Q: What chemical problem does this site on a RidA family protein pose for a nanobody?

A: The surface is mostly helical and crowded with charge. Arginines lie close to acidic residues, with a few hydrophobic side chains among them. A binder has to complement that mixed pattern and make up for the water it strips from charged groups. The structures and binding effects discussed here are computed from modelled interfaces, not measured.

Q: Here are the sequences, numbered sequentially along each chain rather than by an antibody scheme.

Target: MTAQESGRNDPEDSPQIVQTSDAPEPVGPYSQAVMSGDLIFCSGQLGIDPVSGAIVQGDVADQARRALRNLSEILEASGSRVANVLKVTVYVRNIKDFALVNQVYADFFGEYRPSRSVVEVSGLPKNALIEIDLIAKR

Starting nanobody: QVQLVESGGGLVQAGDSLRLSCAASGRLSFIKSMGWFRQAPGKERERVASISAYTDKTDYADSVKGRFTISRDNAKRTLYLQMNTLKPEDTAVYYCAARTFIDNYYWGQGTQVTVSS

The two are predicted to dock like this:
């Protein structure tokens, strides 16, 4: 009888933790994403292969591609999709890489154009060349 | 862009096996998943099987589970559908498909599979 009261905790009243084995496991005190109501907040992703745990071989374009794929898996686990992305933030080690990153980005989003910021940073974890985070709706 | 060319269709008897192939070319880096769809006369096109472009995750329509196996060979840029224990109701044009990250699809021309009783 009281076991049926589990439905009284409306998930939309509390943040929901998103976790999937198809994206890199967190290596620190964070979640792959957190949902609140209709909004999904994805942690920044590096170009890490979730199986090996290592940054993929290649240049910034290869790392960008992998980071975006990781975010796509997290979105799918959240019940969302790439076309529902609202804001993207791109962190690059070298702003001269922007044109190459932009091409990968454009291929990934196709004709869809979410809002975006791109910034150069002095360092990223694991000496990565790029990190990407995003906010999406369900 | 992406081009997909199916092969391996034909006329077989119930209980036989067939293996379909799909050769993919073009820019595949923005493809999220690939799959097989089929369309029988007078019916809507339906998903048969899909496989992630980056993982080993697969998904199958209930009507083909246990009989069909989707696989890929990344070095050959080729998608396969192994169809075992074929039934007359499997008769359809089979299409290879590639799905982008924004859920647009690229389609092959289709290959006919006909299963006689």
């Amino acid at each position: 009888m009281t076991a049926q009261e589990s439905g009284r905790n409306d998930p939309e009243d509390s943040p929901q933790i998103v976790q999937t084995s198809d994206a890199p496991e967190p290596v620190g005190p964070y979640s792959q994403a957190v949902m609140s109501g209709d909004l999904i907040f994805c942690s920044g992703q590096l170009g890490i292969d979730p199986v090996s745990g290592a940054i993929v071989q290649g240049d910034v374009a290869d790392q960008a591609r992998r980071a975006l794929r990781n975010l796509s898996e997290i979105l799918e686990a959240s019940g969302s999709r790439v076309a529902n992305v609202l804001k993207v933030t791109v962190y690059v080690r070298n702003i001269k890489d922007f044109a190459l990153v932009n091409q990968v980005y454009a291929d990934f989003f196709g004709e869809y154009r979410p809002s975006r910021s791109v910034v150069e940073v002095s360092g990223l974890p694991k000496n990565a060349l790029i990190e990407i985070d995003l906010i999406a709706k369900r | 862009q992406v081009q997909l060319v199916e092969s391996g269709g034909g006329l077989v008897q119930a209980g036989d096996s067939l293996r379909l192939s799909c050769a993919a070319s073009g820019r595949l880096s923005f493809i999220k998943s690939m799959g097989w769809f089929r369309q029988a006369p007078g019916k809507e096109r339906e998903r048969v099987a899909s496989i992630s472009a980056y993982t080993d995750k697969t998904d199958y329509a209930d009507s083909v589970k246990g009989r069909f196996t989707i696989s890929r060979d990344n070095a050959k840029r080729t998608l396969y559908l192994q169809m075992n224990t074929l039934k007359p109701e499997d008769t359809a044009v089979y299409y290879c498909a590639a799905r982008t990250f924004i859920d647009n699809y690229y389609w092959g021309q289709g290959t006919q599979v006909t299963v006689s009783s």

How do they meet?

A: In the nanobody's CDR1, R27 and F30 contact target D107, S29 reaches R69, and K32 pairs with E76. In CDR2, Y54 lies against target R69 and K57 pairs with D22. CDR3 contributes F101 through N104. This is the first baseline, meaning the best design so far, on which each new design is built.

Q: What happens with R to Y at position 27 and I to Y at position 102?

A: The design comes out far behind in the prediction. In the baseline, R27 forms a salt bridge with target D107, while I102 packs against target V82, F109 and E111. The mutant has no reliable modelled pose, so lost charge and added bulk are both only possible explanations.

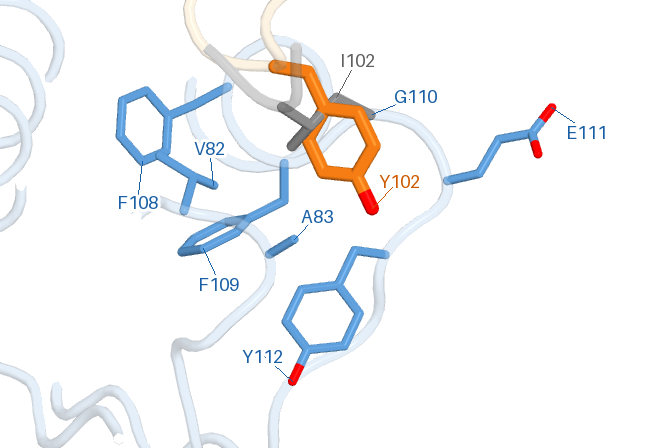
I to Y at position 102 near target V82, F109 and E111, with the old side chain gray, the new one orange and target residues blue. These views use one predicted model apiece and draw its polar contacts as dashes; some don't hold up in repeat predictions, and the text doesn't count them.

Q: And Y to S at position 54 with D to V at position 103?

A: These mutations are predicted to diminish binding sharply. Y54 packs against and hydrogen-bonds to target R69, and D103 pairs with target R81. Serine lacks the ring and valine lacks the charge, but without a dependable pose their effects cannot be separated.

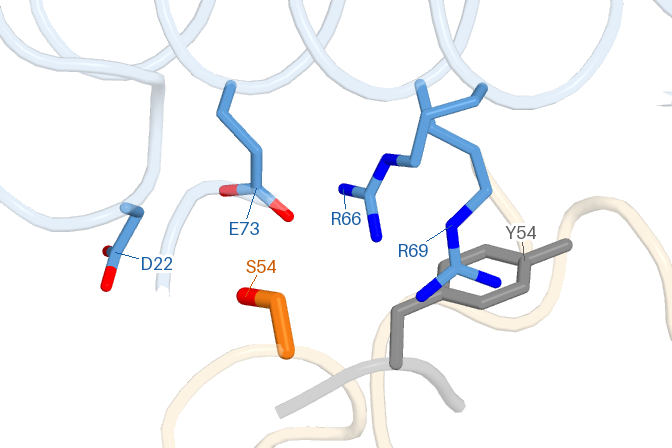
Y to S at position 54, with target D22, R66, R69 and E73.

Q: What about S to K at position 29 and F to A at position 101?

A: The pair falls far behind in the prediction. S29 has a backbone hydrogen bond to target R69, and F101 rests on target R69, S72 and F108. No convincing pose emerges. Alanine may leave a gap, and lysine may be repelled by nearby arginines.

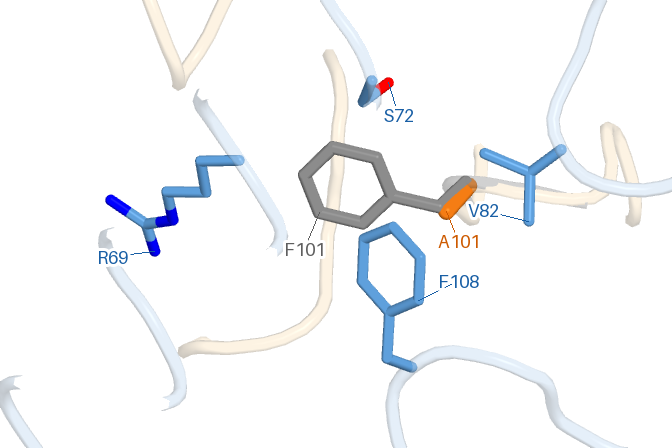
F to A at position 101, with target R69, S72, V82 and F108.

Q: How does S to E at position 29 fare with F to H at position 30?

A: Predicted binding is about unchanged, so the baseline stays. E29 gives up the backbone hydrogen bond and only grazes target R65 and R69. H30 packs on target D107 as F30 does, which suggests that a more polar ring can fill this role.

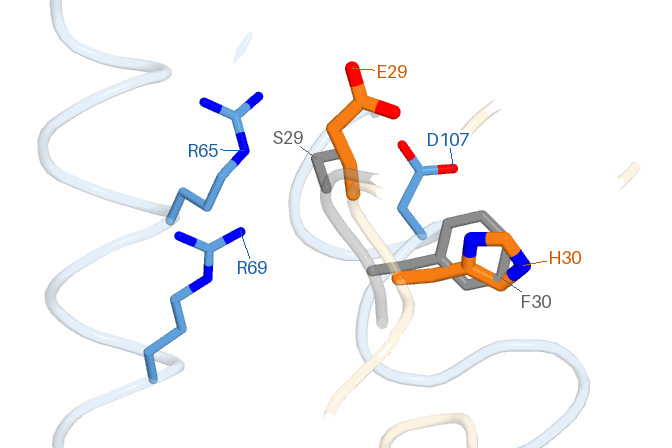
S to E at position 29 and F to H at position 30, with target R65, R69 and D107.

Q: Suppose the mutations are S to I at position 29 and Y to F at position 54.

A: That is predicted to diminish binding. I29 trades the backbone hydrogen bond to target R69 for packing on D107. F54 still lies against R69 but has no hydroxyl to bond with it, and the nanobody's F101 loses its R69 contact too. A looser hold on this arginine may be the cost.

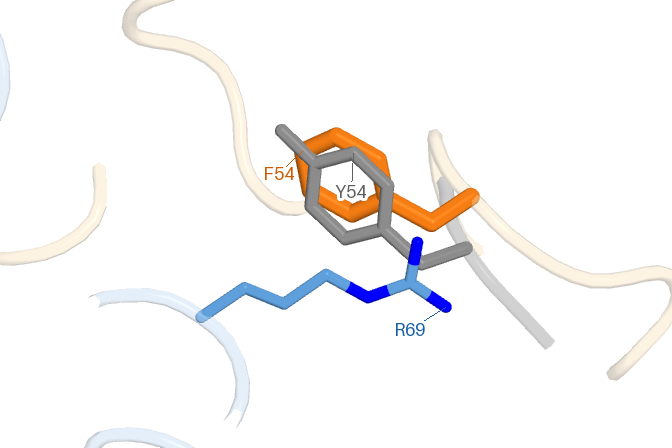
Y to F at position 54, with target R69.

Q: What comes of S to R at position 52 and F to M at position 101?

A: The design comes out ahead in the prediction and becomes the baseline. S52 has no lasting target contact, whereas the longer, positive R52 forms a salt bridge with target E73. M101 keeps the packing on target S72 and F108 and exchanges R69 for V82. The nanobody's F30 also gains contact with target R65, L68 and R69. The salt bridge is a plausible contributor, though both mutations arrive together.

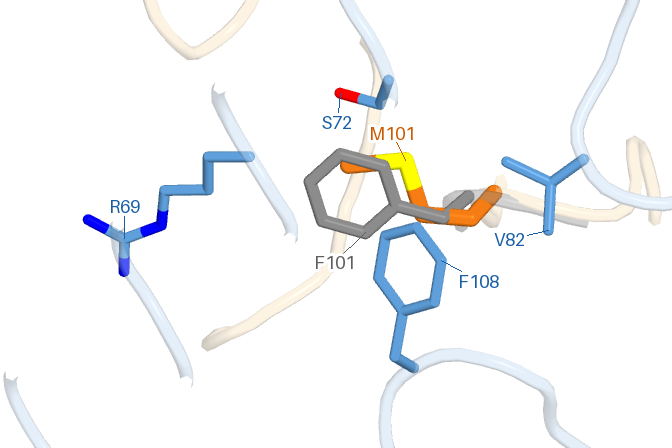
F to M at position 101, with target R69, S72, V82 and F108.

Q: From there, what about K to R at position 32 and Y to W at position 54?

A: The prediction puts this level with the baseline, and neither mutation is kept. R32 makes a salt bridge with target E76, which K32 only brushes in this baseline. W54 packs on target R69 as Y54 does, while M101 loses contact with target S72. Gain and loss may cancel.

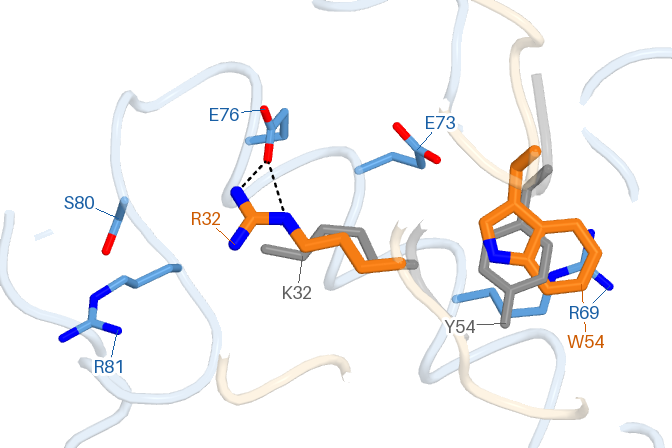
Y to W at position 54 and K to R at position 32, with target R69, E73 and E76.

Q: And T to S at position 55 with M to F at position 101?

A: This is predicted to boost binding, and both mutations join R52 in the baseline. S55 gives up the threonine's packing on target D22. The restored F101 covers target R69, S72 and F108, leaving V82. Elsewhere, K32 gains a hydrogen bond to target S72, and Y54 packs on and hydrogen-bonds to target E73, while F30 loses R65, L68 and R69. The richer polar network may outweigh the lost packing, but neither mutation can be credited alone.

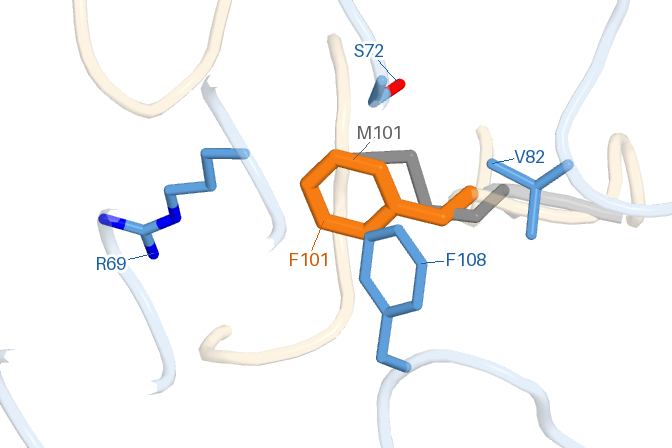
M to F at position 101, with target R69, S72, V82 and F108.

Q: How about Y to H at position 54 and R to K at position 99?

A: The design comes out behind in the prediction. H54 keeps target R69 but loses the tyrosine's contacts with E73. R99 pairs with target E76 in the baseline, whereas K99 finds no stable partner. The K32 bond to target S72 and the K57 bridge to target E73 also disappear, so changes that look conservative seem to loosen the wider network.

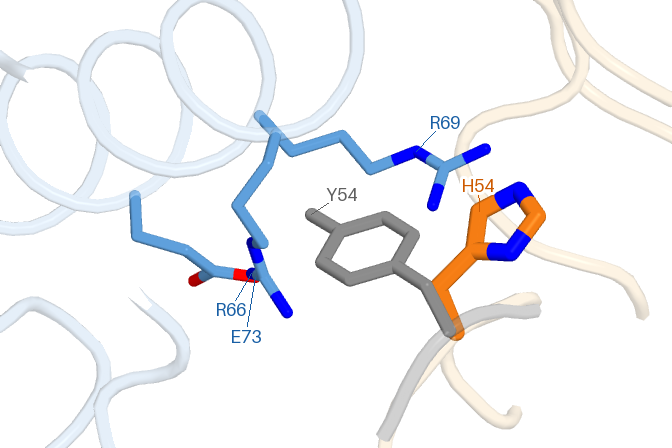
Y to H at position 54, with target R66, R69 and E73.

Q: What do F to L at position 101 and N to S at position 104 do?

A: They are predicted to diminish binding greatly. The mutations replace the ring lying on target R69, S72 and F108 and the amide that hydrogen-bonds to target E111. Both new side chains are smaller and may fall short, but the pose is too uncertain to show it.

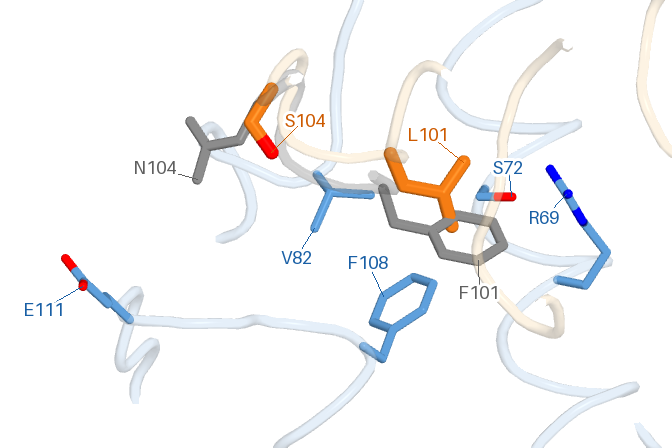
F to L at position 101 and N to S at position 104, with target R69, S72, F108 and E111.

Q: What if the mutations are F to Y at position 30 and Y to F at position 54?

A: That lands far behind in the prediction. Y30 still packs on target D107, and S29 regains its backbone bond to target R69. F54 keeps R69 but loses E73, K32 loses its bond to S72, and K57 loses its D22 packing and E73 bridge. The missing hydroxyl at position 54 is a reasonable suspect, although Y30 may contribute.

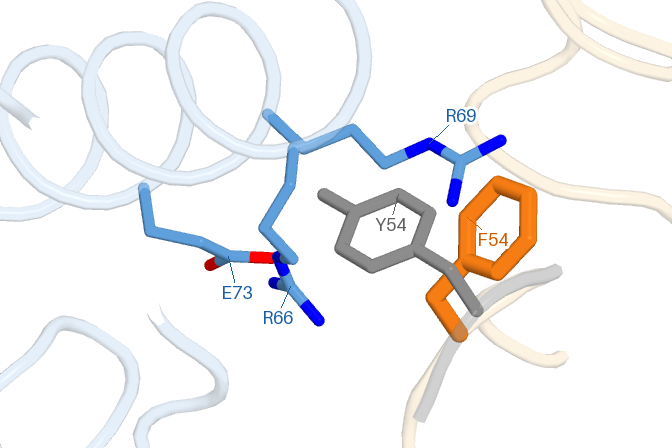
Y to F at position 54, with target R66, R69 and E73.

Q: And R to Y at position 27 with S to L at position 29?

A: Predicted binding holds about steady, and the baseline stands. Y27 replaces the salt bridge to target D107 with a hydrogen bond and packing. L29 packs on target R65 and makes a backbone bond to R69, where S29 makes only glancing contact. Since Y27 is tolerated here, Y102 becomes the likelier cause of the first design's drop, though the baselines differ.

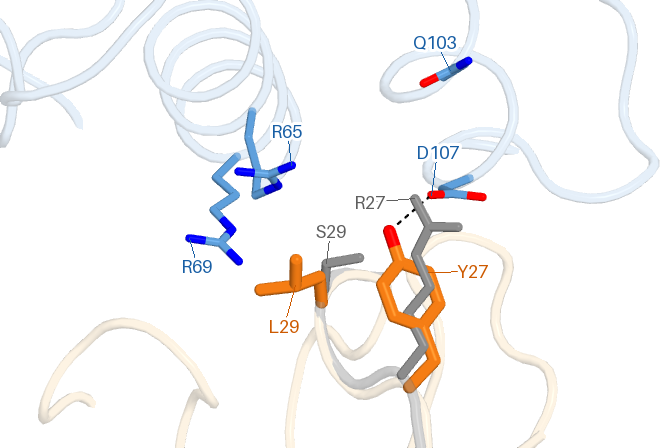
S to L at position 29 and R to Y at position 27, with target R65, R69 and D107.

Q: What follows from S to D at position 29 and R to S at position 52?

A: The prediction leaves this far behind. D29 gains a salt bridge with target R65, but S52 loses the arginine's packing on target E73 and its bridges to E73 and E76. The K32 bond to S72 and the K57 bridge to E73 go too. This suggests that R52 supports a network worth more than the new ion pair.

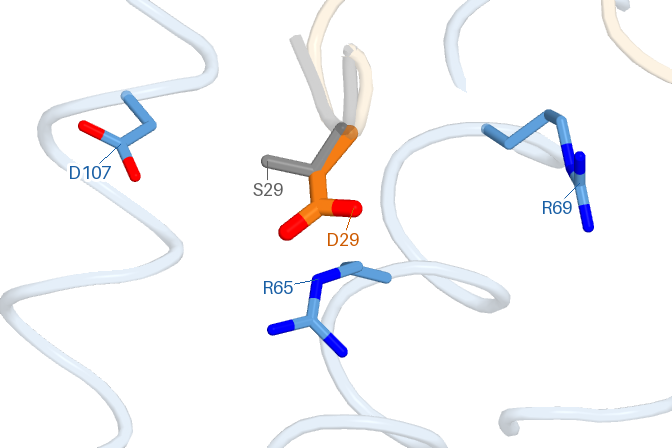
S to D at position 29, with target R65, R69 and D107.

Q: How does K to R at position 57 do with R to W at position 99?

A: It comes out about even in the prediction, and is not carried forward. R57 keeps the salt bridges to target D22 and E73 and adds E76. W99 loses its predecessor's bridge to E76, and K32 lets go of target S72 and E76. R57 may compensate by taking over at E76.

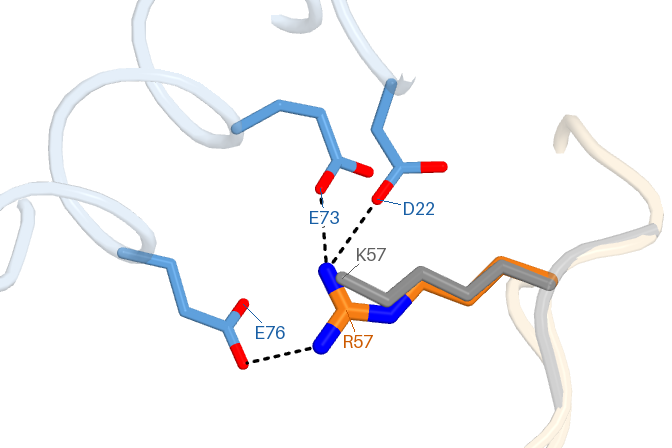
K to R at position 57, with target D22, E73 and E76.

Q: What about Y to M at position 54 and I to D at position 102?

A: A large drop in binding is predicted. Y54 spans target R69 and E73, while I102 sits against target V82, F109, G110 and E111. No trustworthy pose results. Methionine lacks the ring and hydroxyl, and aspartate would bring negative charge to a partly hydrophobic patch beside E111, so either could be responsible.

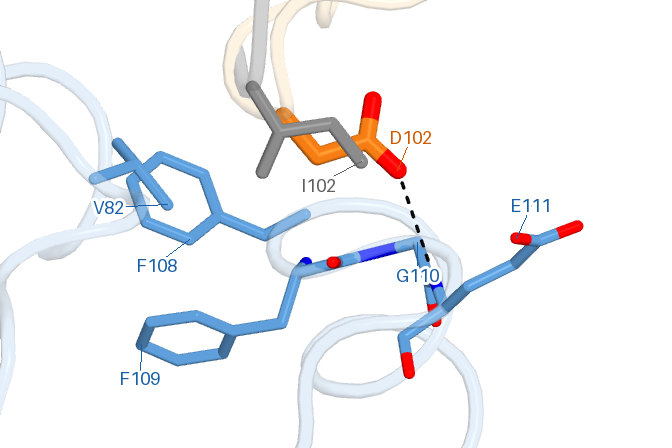
I to D at position 102, with target V82, F109, G110 and E111.

Q: And S to Y at position 29 with K to F at position 57?

A: These come out far behind in the prediction. Y29 adds packing on target R65, but F57 makes no persistent contact, giving up the lysine's bridges to target D22 and E73. Y54 also loses E73, and K32 loses S72. An uncharged ring appears to be a poor substitute among these carboxylates.

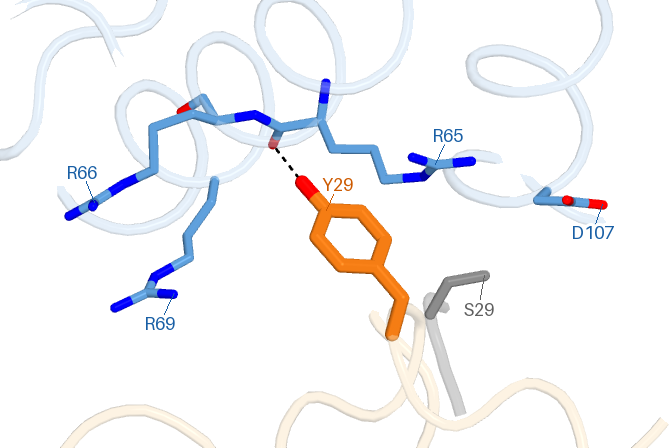
S to Y at position 29, with target R65, R66, R69 and D107.

Q: What happens with F to S at position 30 and Y to E at position 54?

A: The pair is predicted to diminish binding. S30 still touches target D107, and S29 gains hydrogen bonds to R69 and D107. E54 packs on target R69 and forms a salt bridge with it, but loses E73, while K57 loses its D22 packing and E73 bridge. A charge that suits R69 may be unwelcome so near E73.

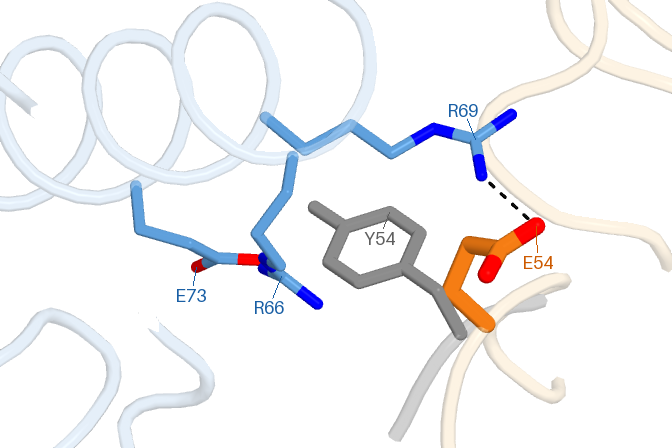
Y to E at position 54, with target R66, R69 and E73.

Q: And Y to W at position 54 with D to W at position 103?

A: The design trails far behind in the prediction. The mutations replace the tyrosine on target R69 and E73 and the aspartate paired with target R81, and no credible pose is found. W54 is tolerated in an earlier design, which casts suspicion on W103, although that earlier baseline lacks the Y54 bond to E73.

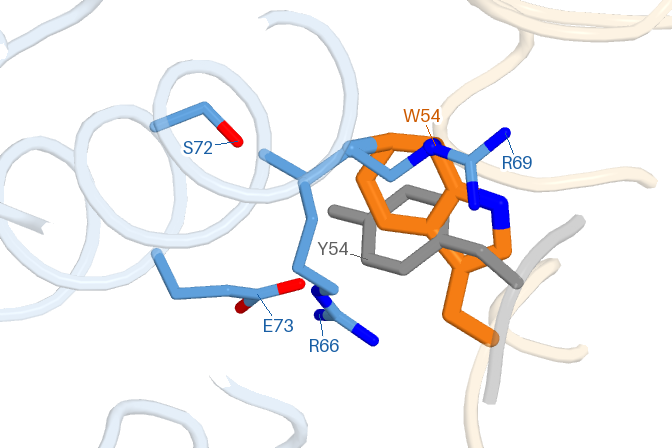
Y to W at position 54, with target R66, R69, S72 and E73.

Q: Which design is best overall?

A: It is the baseline carrying S to R at position 52 and T to S at position 55, with F101 restored. It comes out far ahead of the start in the prediction, with a confidently modelled interface.

Final nanobody: QVQLVESGGGLVQAGDSLRLSCAASGRLSFIKSMGWFRQAPGKERERVASIRAYSDKTDYADSVKGRFTISRDNAKRTLYLQMNTLKPEDTAVYYCAARTFIDNYYWGQGTQVTVSS

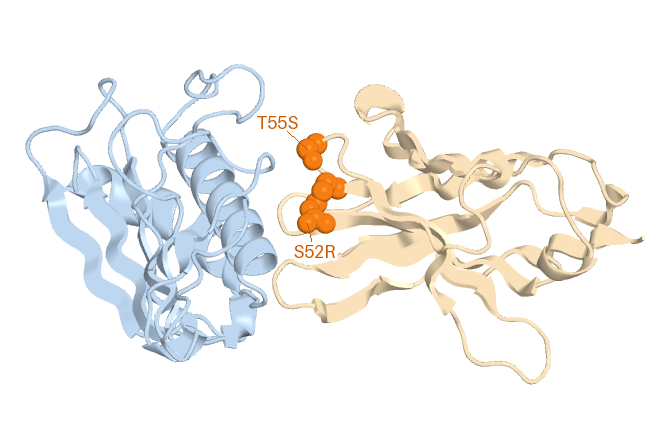
The whole final complex, with the target pale blue, the nanobody pale orange and side chains that differ from the start as orange spheres.

Q: What does this target want from a binder?

A: The predictions favor long, positive side chains facing target D22, E73 and E76, supplied by the nanobody's R52, K57, K32 and R99. Between target R69 and E73, they favor tyrosine at position 54, whose ring packs while its hydroxyl hydrogen-bonds.

In CDR3, they favor phenylalanine at 101 against target R69, S72 and F108, with methionine workable. They also favor keeping hydrophobic I102 against target V82 and F109, acidic D103 opposite R81, and N104 bonding to E111. CDR1 looks more forgiving, since some substitutions at 27, 29 and 30 leave predicted binding level.

Because the mutations come in pairs, these preferences are inferences. The predictions argue against removing the positive charge at 52 or 57, shrinking 101 to alanine or leucine, putting bulk or charge at 102, replacing D103 with a hydrophobic residue, and gaining an isolated contact at the expense of the network around target E73.